# Designing a Minibinder Against a Succiniclasticum Transposase/Invertase

The surface that the binder covers is mostly helical, with aliphatic side chains set among lysines, glutamates and an arginine. It belongs to a transposase/invertase of the TIGR01784 family from Succiniclasticum, and the sequence here may represent a single domain.

Target: MTWEMDLKIIQEDAEKKGEKRGEKKGRLAGKKEKAIEIAKSLKEKGKLSDYEIAEVTALPLREVAAL

Starting minibinder, 78 residues: MSSSSSKLLAELMKLFKRLIDAYVDNDKKAAKKLKKKLKKAEKEVKKAKGVDDATKKRIIDAIKALIDVAEDFLKSNS

Predicted starting complex, target first:
Amino acid sequence: MTWEMDLKIIQEDAEKKGEKRGEKKGRLAGKKEKAIEIAKSLKEKGKLSDYEIAEVTALPLREVAAL
Amino acid sequence: MSSSSSKLLAELMKLFKRLIDAYVDNDKKAAKKLKKKLKKAEKEVKKAKGVDDATKKRIIDAIKALIDVAEDFLKSNS
């Protein structure tokens, strides 16, 4: 409950400030690149399956498997 | 099979998305707050009912990996 409220506040604040033009183009590319970096780190730890990594990172399963 | 484990994973995905946003926006204040939330989430998962121990361990390992990512970000470019 408290955890979800705190997440919601952070999300709402970012939405209010992040609606400026131009920021979105670089952010989408950076988000994908960072998600891949994290997926690689999770694969190296060896504690999660490719399916679980794909779920957490929101990456396609076959992209996670190819890492 | 537990709907509780699905909810825990969904919440973890939302935290991950917020951590990525903080990283892309170079917002270290947000990353610090998210690290605290991730540690809180780890404690909540340990207490969760209706989730088997193997599933809890996997979710906790994912949370710990995200904490490592947040710590890495906080240390970089400082």
């Amino acid at each position: 409950m408290t955890w979800e409220m705190d997440l919601k506040i952070i999300q709402e604040d970012a939405e209010k400030k992040g609606e400026k033009r131009g920021e979105k183009k670089g952010r989408l590319a950076g988000k994908k690149e960072k998600a891949i970096e994290i997926a690689k780190s999770l694969k190296e730890k060896g504690k999660l399956s490719d399916y679980e990594i794909a779920e957490v990172t929101a990456l396609p399963l076959r992209e996670v498997a190819a890492l | 099979m537990s709907s509780s484990s699905s909810k825990l994973l969904a919440e973890l995905m939302k935290l991950f998305k917020r951590l990525i946003d903080a990283y892309v926006d170079n917002d270290k204040k947000a990353a610090k707050k998210l690290k605290k939330k991730l540690k809180k989430a780890e404690k909540e998962v340990k207490k969760a009912k209706g989730v088997d121990d193997a599933t809890k361990k996997r979710i906790i390992d994912a949370i710990k990996a995200l904490i490592d990512v947040a710590e890495d970000f906080l240390k970089s470019n400082s």

All structures are predictions, and every binding outcome is computed from them rather than measured. The starting design has no reliably modelled position on the target. Each mutant is made from the incumbent, the best binder so far.

1. Met13→Gln + Ala41→Val alters binder helices 1 and 2, where no contacts can yet be assigned. Computed binding goes up, and the mutant becomes the incumbent. Gln13 hydrogen-bonds to the backbone of target Glu55 and rests against Val56, while Val41 makes no lasting contact. The amide may help position helix 1, although the two changes are not tested separately.

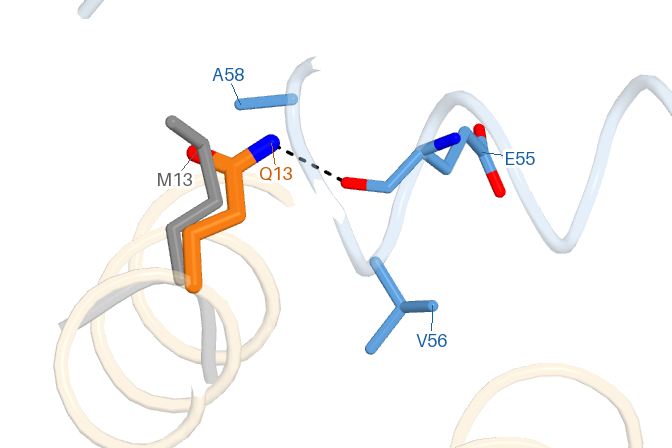
Met13→Gln is overlaid beside target Glu55, Val56 and Ala58, with the old side chain gray, the new one orange and target residues blue. Each close-up shows one of several predicted models, with close polar atoms joined by dashes; some don't hold up in repeat predictions, and the text doesn't count them.

2. In Ile20→Val + Ala65→Trp, the isoleucine initially touches target Trp3, Lys31, Lys34 and Ala35, and the alanine touches Leu48. Computed binding is essentially unchanged, so the incumbent stays. Val20 gives up target Trp3 and Trp65 adds Leu42, but binder Asp21 loses its salt bridge to target Arg27, and Ala62 leaves target Val56. Gains and losses may cancel.

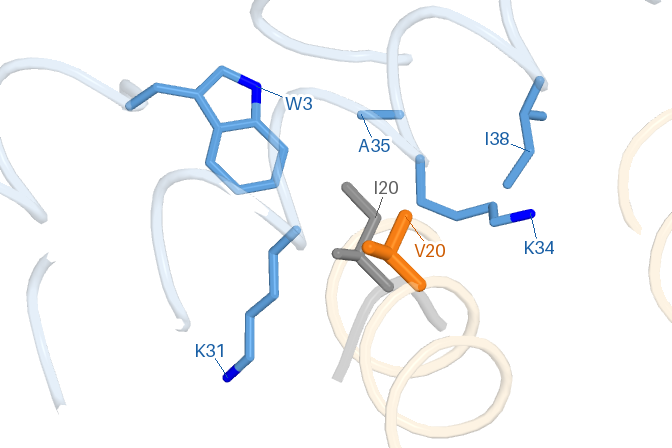
Ile20→Val is shown with target Trp3, Lys31, Lys34 and Ala35.

3. Phe16→Ile + Val24→Asp replaces a ring lying against target Ala35, Ile38 and Thr57, and a valine against Arg27 and Lys31. The pair is expected to reduce affinity and is dropped. No dependable complex emerges. Isoleucine may cover less surface than the ring, or aspartate may sacrifice useful nonpolar contact.

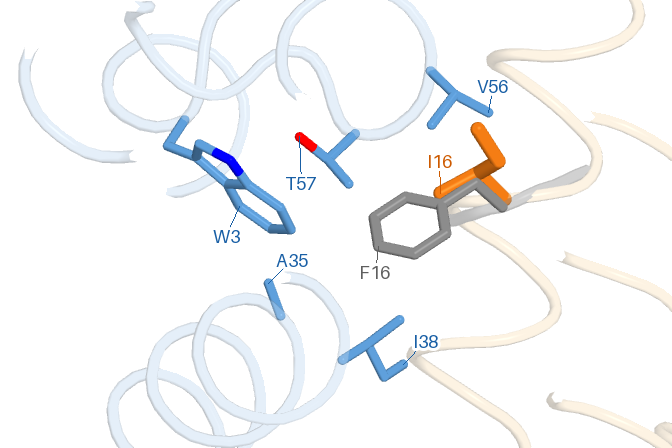
Phe16→Ile is overlaid near target Ala35, Ile38, Val56 and Thr57.

4. Ile59→Phe + Ala65→Leu modifies helix 3, where Ile59 has no steady partner and Ala65 meets target Leu48. This mutant is expected to enhance affinity and is kept. Phe59 now touches target Leu48, and Leu65 reaches Ser41 and Leu42. Binder Arg58 moves its salt bridge from target Glu55 to Glu52, while Asp21 loses its bridge to target Arg27. The larger side chains probably bury more nonpolar surface.

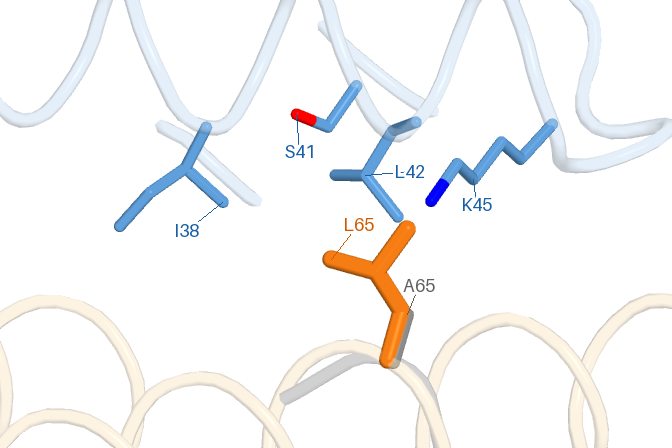
Ala65→Leu is overlaid beside target Ile38, Ser41, Leu42 and Lys45.

5. Next comes Gln13→Val + Ile20→Glu + Leu66→Met. Gln13 holds the target's Glu55 backbone, Ile20 lies against target Lys31, Lys34 and Ala35, and Leu66 grazes target Ile38. Computed binding goes down sharply, leaving no clear docking position. Valine cannot form the side-chain hydrogen bond, and glutamate may be poorly suited to the lysines' hydrocarbon stems, despite their charged tips.

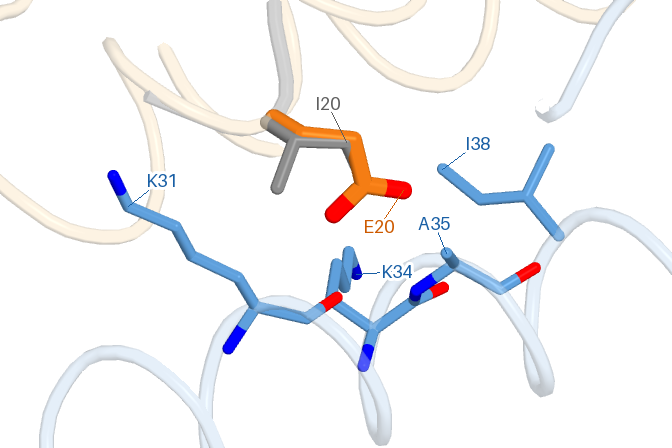
Ile20→Glu is overlaid among target Lys31, Lys34, Ala35 and Ile38.

6. Phe59→Leu + Ala62→Val changes two residues that touch target Leu48. The combination is expected to reduce affinity greatly and is set aside. Leu59 has no persistent contact, Val62 meets target Leu48 and Val56, and helix 1 loses some packing. Removing the ring may be costly, or added bulk at position 62 may shift the binder.

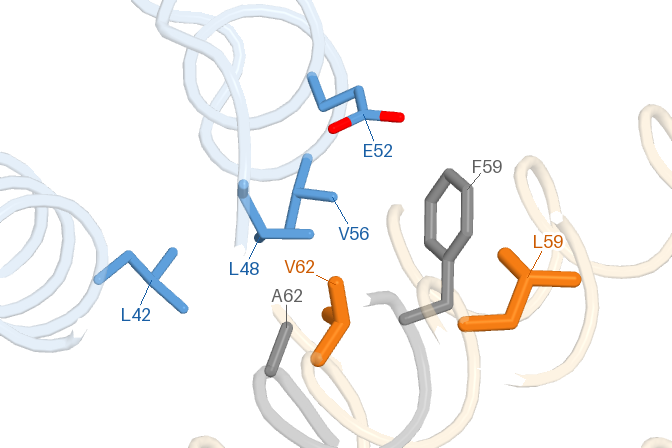
Phe59→Leu + Ala62→Val appears with target Leu42, Leu48, Glu52 and Val56.

7. Ile20→Phe + Asp25→Asn involves the isoleucine against target Lys31, Lys34 and Ala35, and an aspartate paired with target Arg27. Computed binding goes down steeply, and the binder's placement becomes uncertain. The ring may be too large for this site, and neutral asparagine cannot preserve the salt bridge.

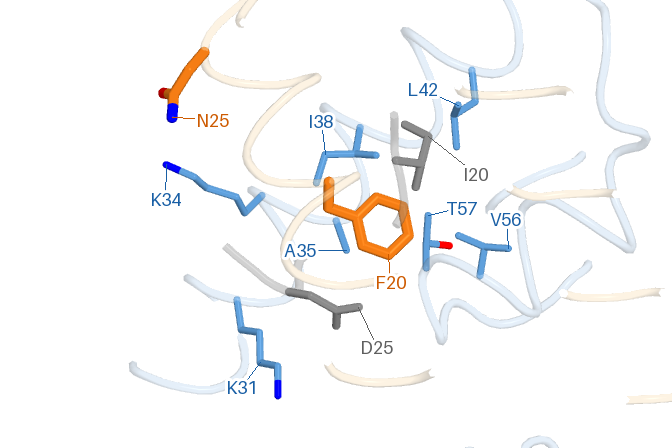
Ile20→Phe + Asp25→Asn is drawn with target Lys31, Lys34, Ala35 and Ile38.

8. In Leu9→Thr + Phe16→Ile + Ala62→Lys, the leucine touches target Glu55, the ring spans Ala35, Ile38, Val56 and Thr57, and the alanine meets Leu48. Together the changes are expected to reduce affinity severely. There is no trustworthy complex to inspect, but thinner packing along helix 1 and crowding by lysine are both plausible.

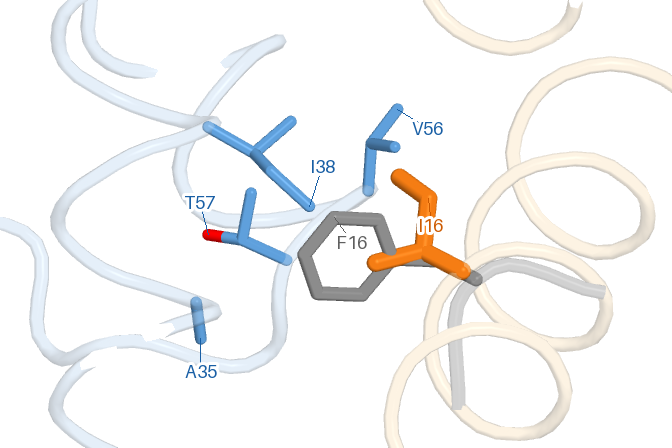
Phe16→Ile is superimposed beside target Ala35, Ile38, Val56 and Thr57.

9. Leu12→Thr + Phe16→Ile exchanges a leucine on target Val56 and the same broadly contacting ring. Computed binding goes far down, with no settled arrangement of the chains, and mutant 4 remains the incumbent. The recurrence of Ile16 casts suspicion on it, although it always has a companion change.

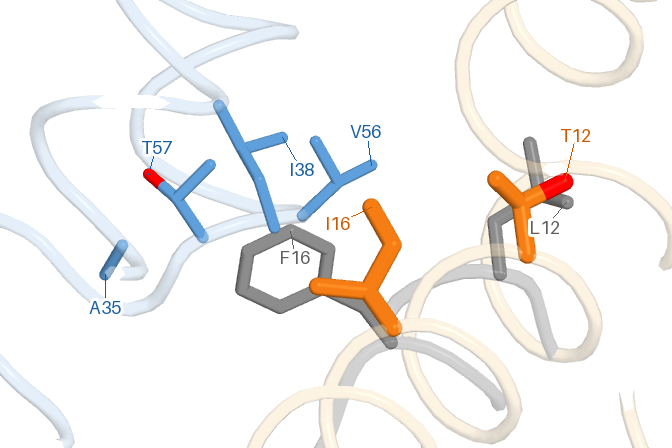
Leu12→Thr + Phe16→Ile is shown with target Ala35, Ile38, Val56 and Thr57.

10. Ile20→Val + Lys39→Gln + Arg58→Thr spans three helices. Ile20 touches target Lys31, Lys34 and Ala35, Lys39 has no regular partner, and Arg58 lies against target Lys47 while pairing with Glu52. Computed binding goes up markedly, and all three changes carry forward. Val20 retains its partners and adds target Trp3, Thr58 hydrogen-bonds to target Glu52, and binder Tyr23 gains target Ile38, though some helix 1 contacts with target Val56 and Ala58 disappear. Shorter side chains may allow closer seating. Val20 also occurs in the neutral mutant 2, which hints at a role for Thr58 without isolating it.

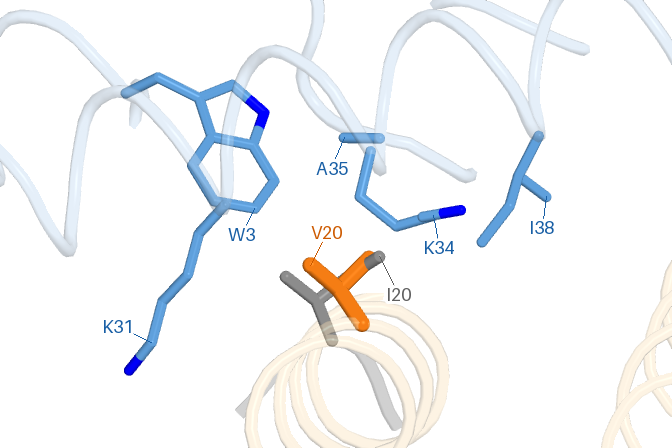
Ile20→Val appears among target Trp3, Lys31, Lys34, Ala35 and Ile38.

11. Asp61→Thr + Val69→Met replaces an aspartate that only brushes target Lys47 and Leu48, and a valine on Ile38. The mutant is expected to enhance affinity and takes over as incumbent. Thr61 settles against target Lys47 and Leu48, Met69 reaches target Ile38 and Ser41, and binder Leu19 also meets Ile38. Fuller packing is the likely benefit.

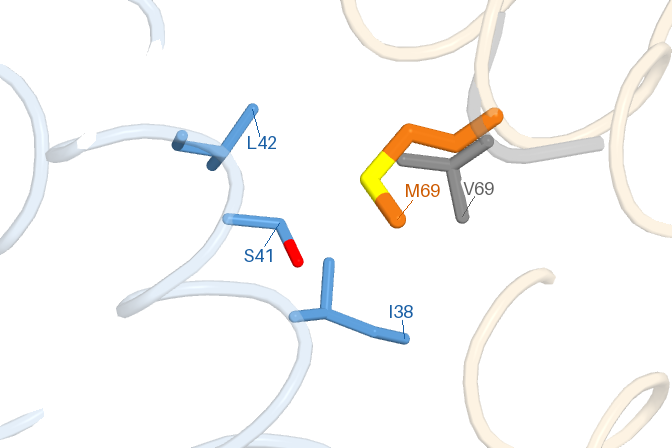
Val69→Met is drawn beside target Ile38, Ser41 and Leu42.

12. Phe16→Leu + Met69→Lys alters the ring on target Ala35, Ile38 and Thr57, and the methionine on Ile38 and Ser41. Computed binding goes down heavily. Leu16 trades target Ala35 for Val56. Lys69 forms a salt bridge with target Glu37 and a hydrogen bond with Ser41, but both it and binder Leu19 leave target Ile38. The new polar contacts apparently cannot repay the lost packing.

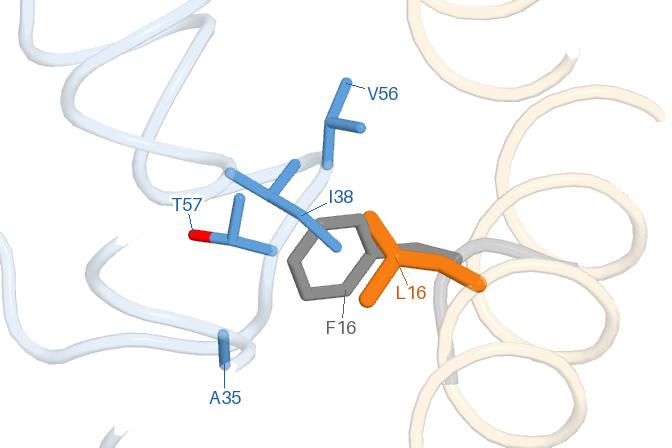
Phe16→Leu is shown near target Ala35, Ile38, Val56 and Thr57.

13. Gln13→Arg + Phe16→Met replaces that ring again, along with the amide bonded to the target's Glu55 backbone. These changes are expected to reduce affinity substantially, and the modelled placement is unreliable. Flexible methionine may be a poor substitute for a flat ring, and arginine may be too long to reproduce the hydrogen bond.

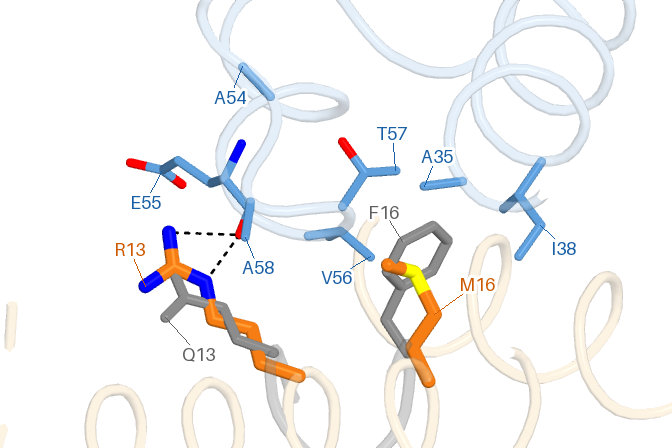
Gln13→Arg + Phe16→Met appears with target Ala35, Ile38, Glu55, Val56 and Thr57.

14. Leu12→Ile + Ala62→Glu concerns two neighbors of target Val56, which the leucine grazes and the alanine rests against. Computed binding goes down sharply, and new contacts cannot be assigned. Burying a carboxylate in the space of a methyl group is a possible cause, though Ile12 may contribute.

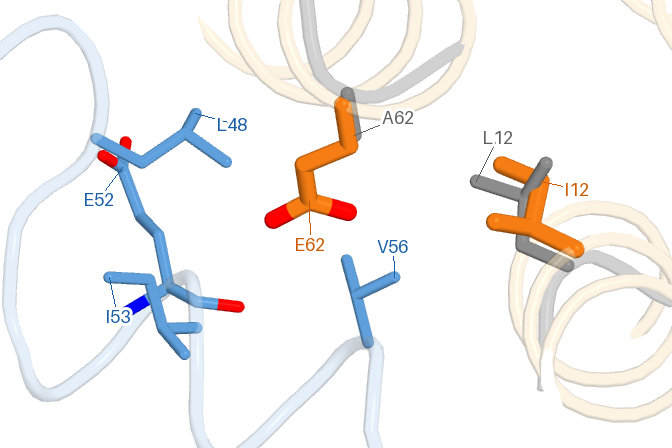
Leu12→Ile + Ala62→Glu is overlaid near target Leu48, Glu52, Ile53 and Val56.

15. Leu9→Ala + Val20→Lys changes a leucine on target Glu55 and Val56, and a valine on Lys31, Lys34 and Ala35. The pair is expected to reduce affinity greatly, with no well-defined complex. Alanine probably falls short of leucine's partners, while the target's lysines may repel Lys20.

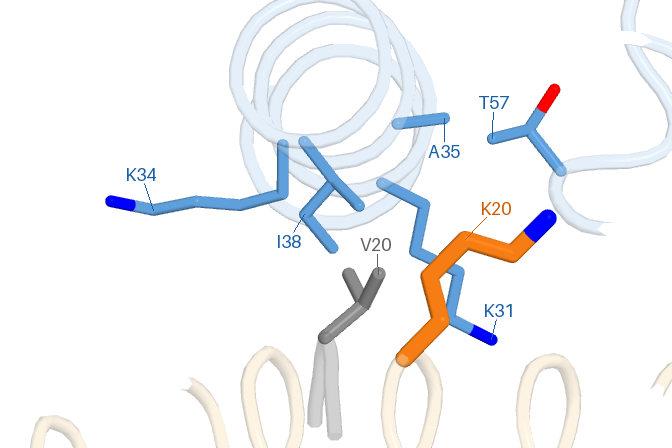
Val20→Lys is drawn among target Lys31, Lys34, Ala35 and Ile38.

16. Leu9→Ala + Val20→Tyr starts from the same residues and contacts. Computed binding goes far down, and the binder has no convincing position. Tyrosine may be too bulky, as proposed for phenylalanine, but the shared Ala9 could explain both this result and the previous one.

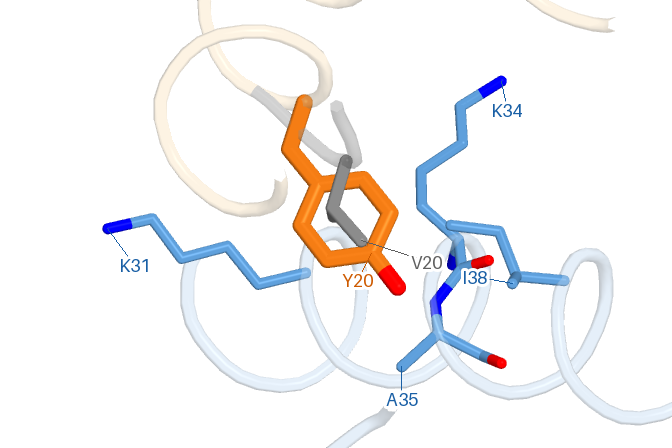
Val20→Tyr is shown beside target Lys31, Lys34, Ala35 and Ile38.

The best design is mutant 11, which accumulates the changes of mutants 1, 4, 10 and 11. Its interface is modelled with confidence, and its predicted binding is far better than that of the start.

Final sequence: MSSSSSKLLAELQKLFKRLVDAYVDNDKKAAKKLKKKLQKVEKEVKKAKGVDDATKKTFITAIKLLIDMAEDFLKSNS

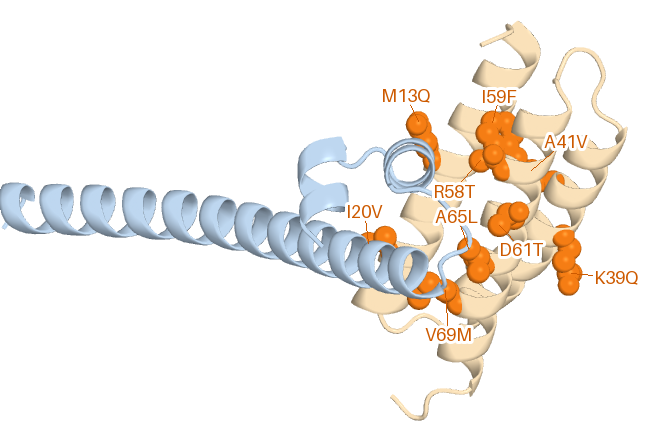
The whole final complex shows the target in pale blue and the binder in pale orange, with side chains that differ from the start as orange spheres.

The predictions favor a largely nonpolar face on binder helices 1 and 3, with polar anchors at its edges. On helix 1, Leu9 covers target Glu55 and Val56, Gln13 offers an amide to the Glu55 backbone, and aromatic Phe16 joins Leu19 and Tyr23 around target Ile38. Compact aliphatic residues at positions 20 and 24 suit target Lys31 and Lys34, while binder Asp21 and Asp25 pair with target Lys31 and Arg27, respectively.

On helix 3, the favored arrangement places Thr58 at target Glu52, Thr61 against target Lys47 and Leu48, and a small Ala62 beside target Val56, with Phe59 retained. Longer nonpolar side chains complete the face: Leu65 lies over target Leu42 and Leu48, and Met69 over Ile38 and Ser41.

The predictions argue against replacing Phe16 or Gln13, shortening Leu9, enlarging Ala62, putting rings or charges at position 20, or exchanging nonpolar packing for charge at positions 24 and 69. Because every mutant combines changes, each of these preferences remains an inference.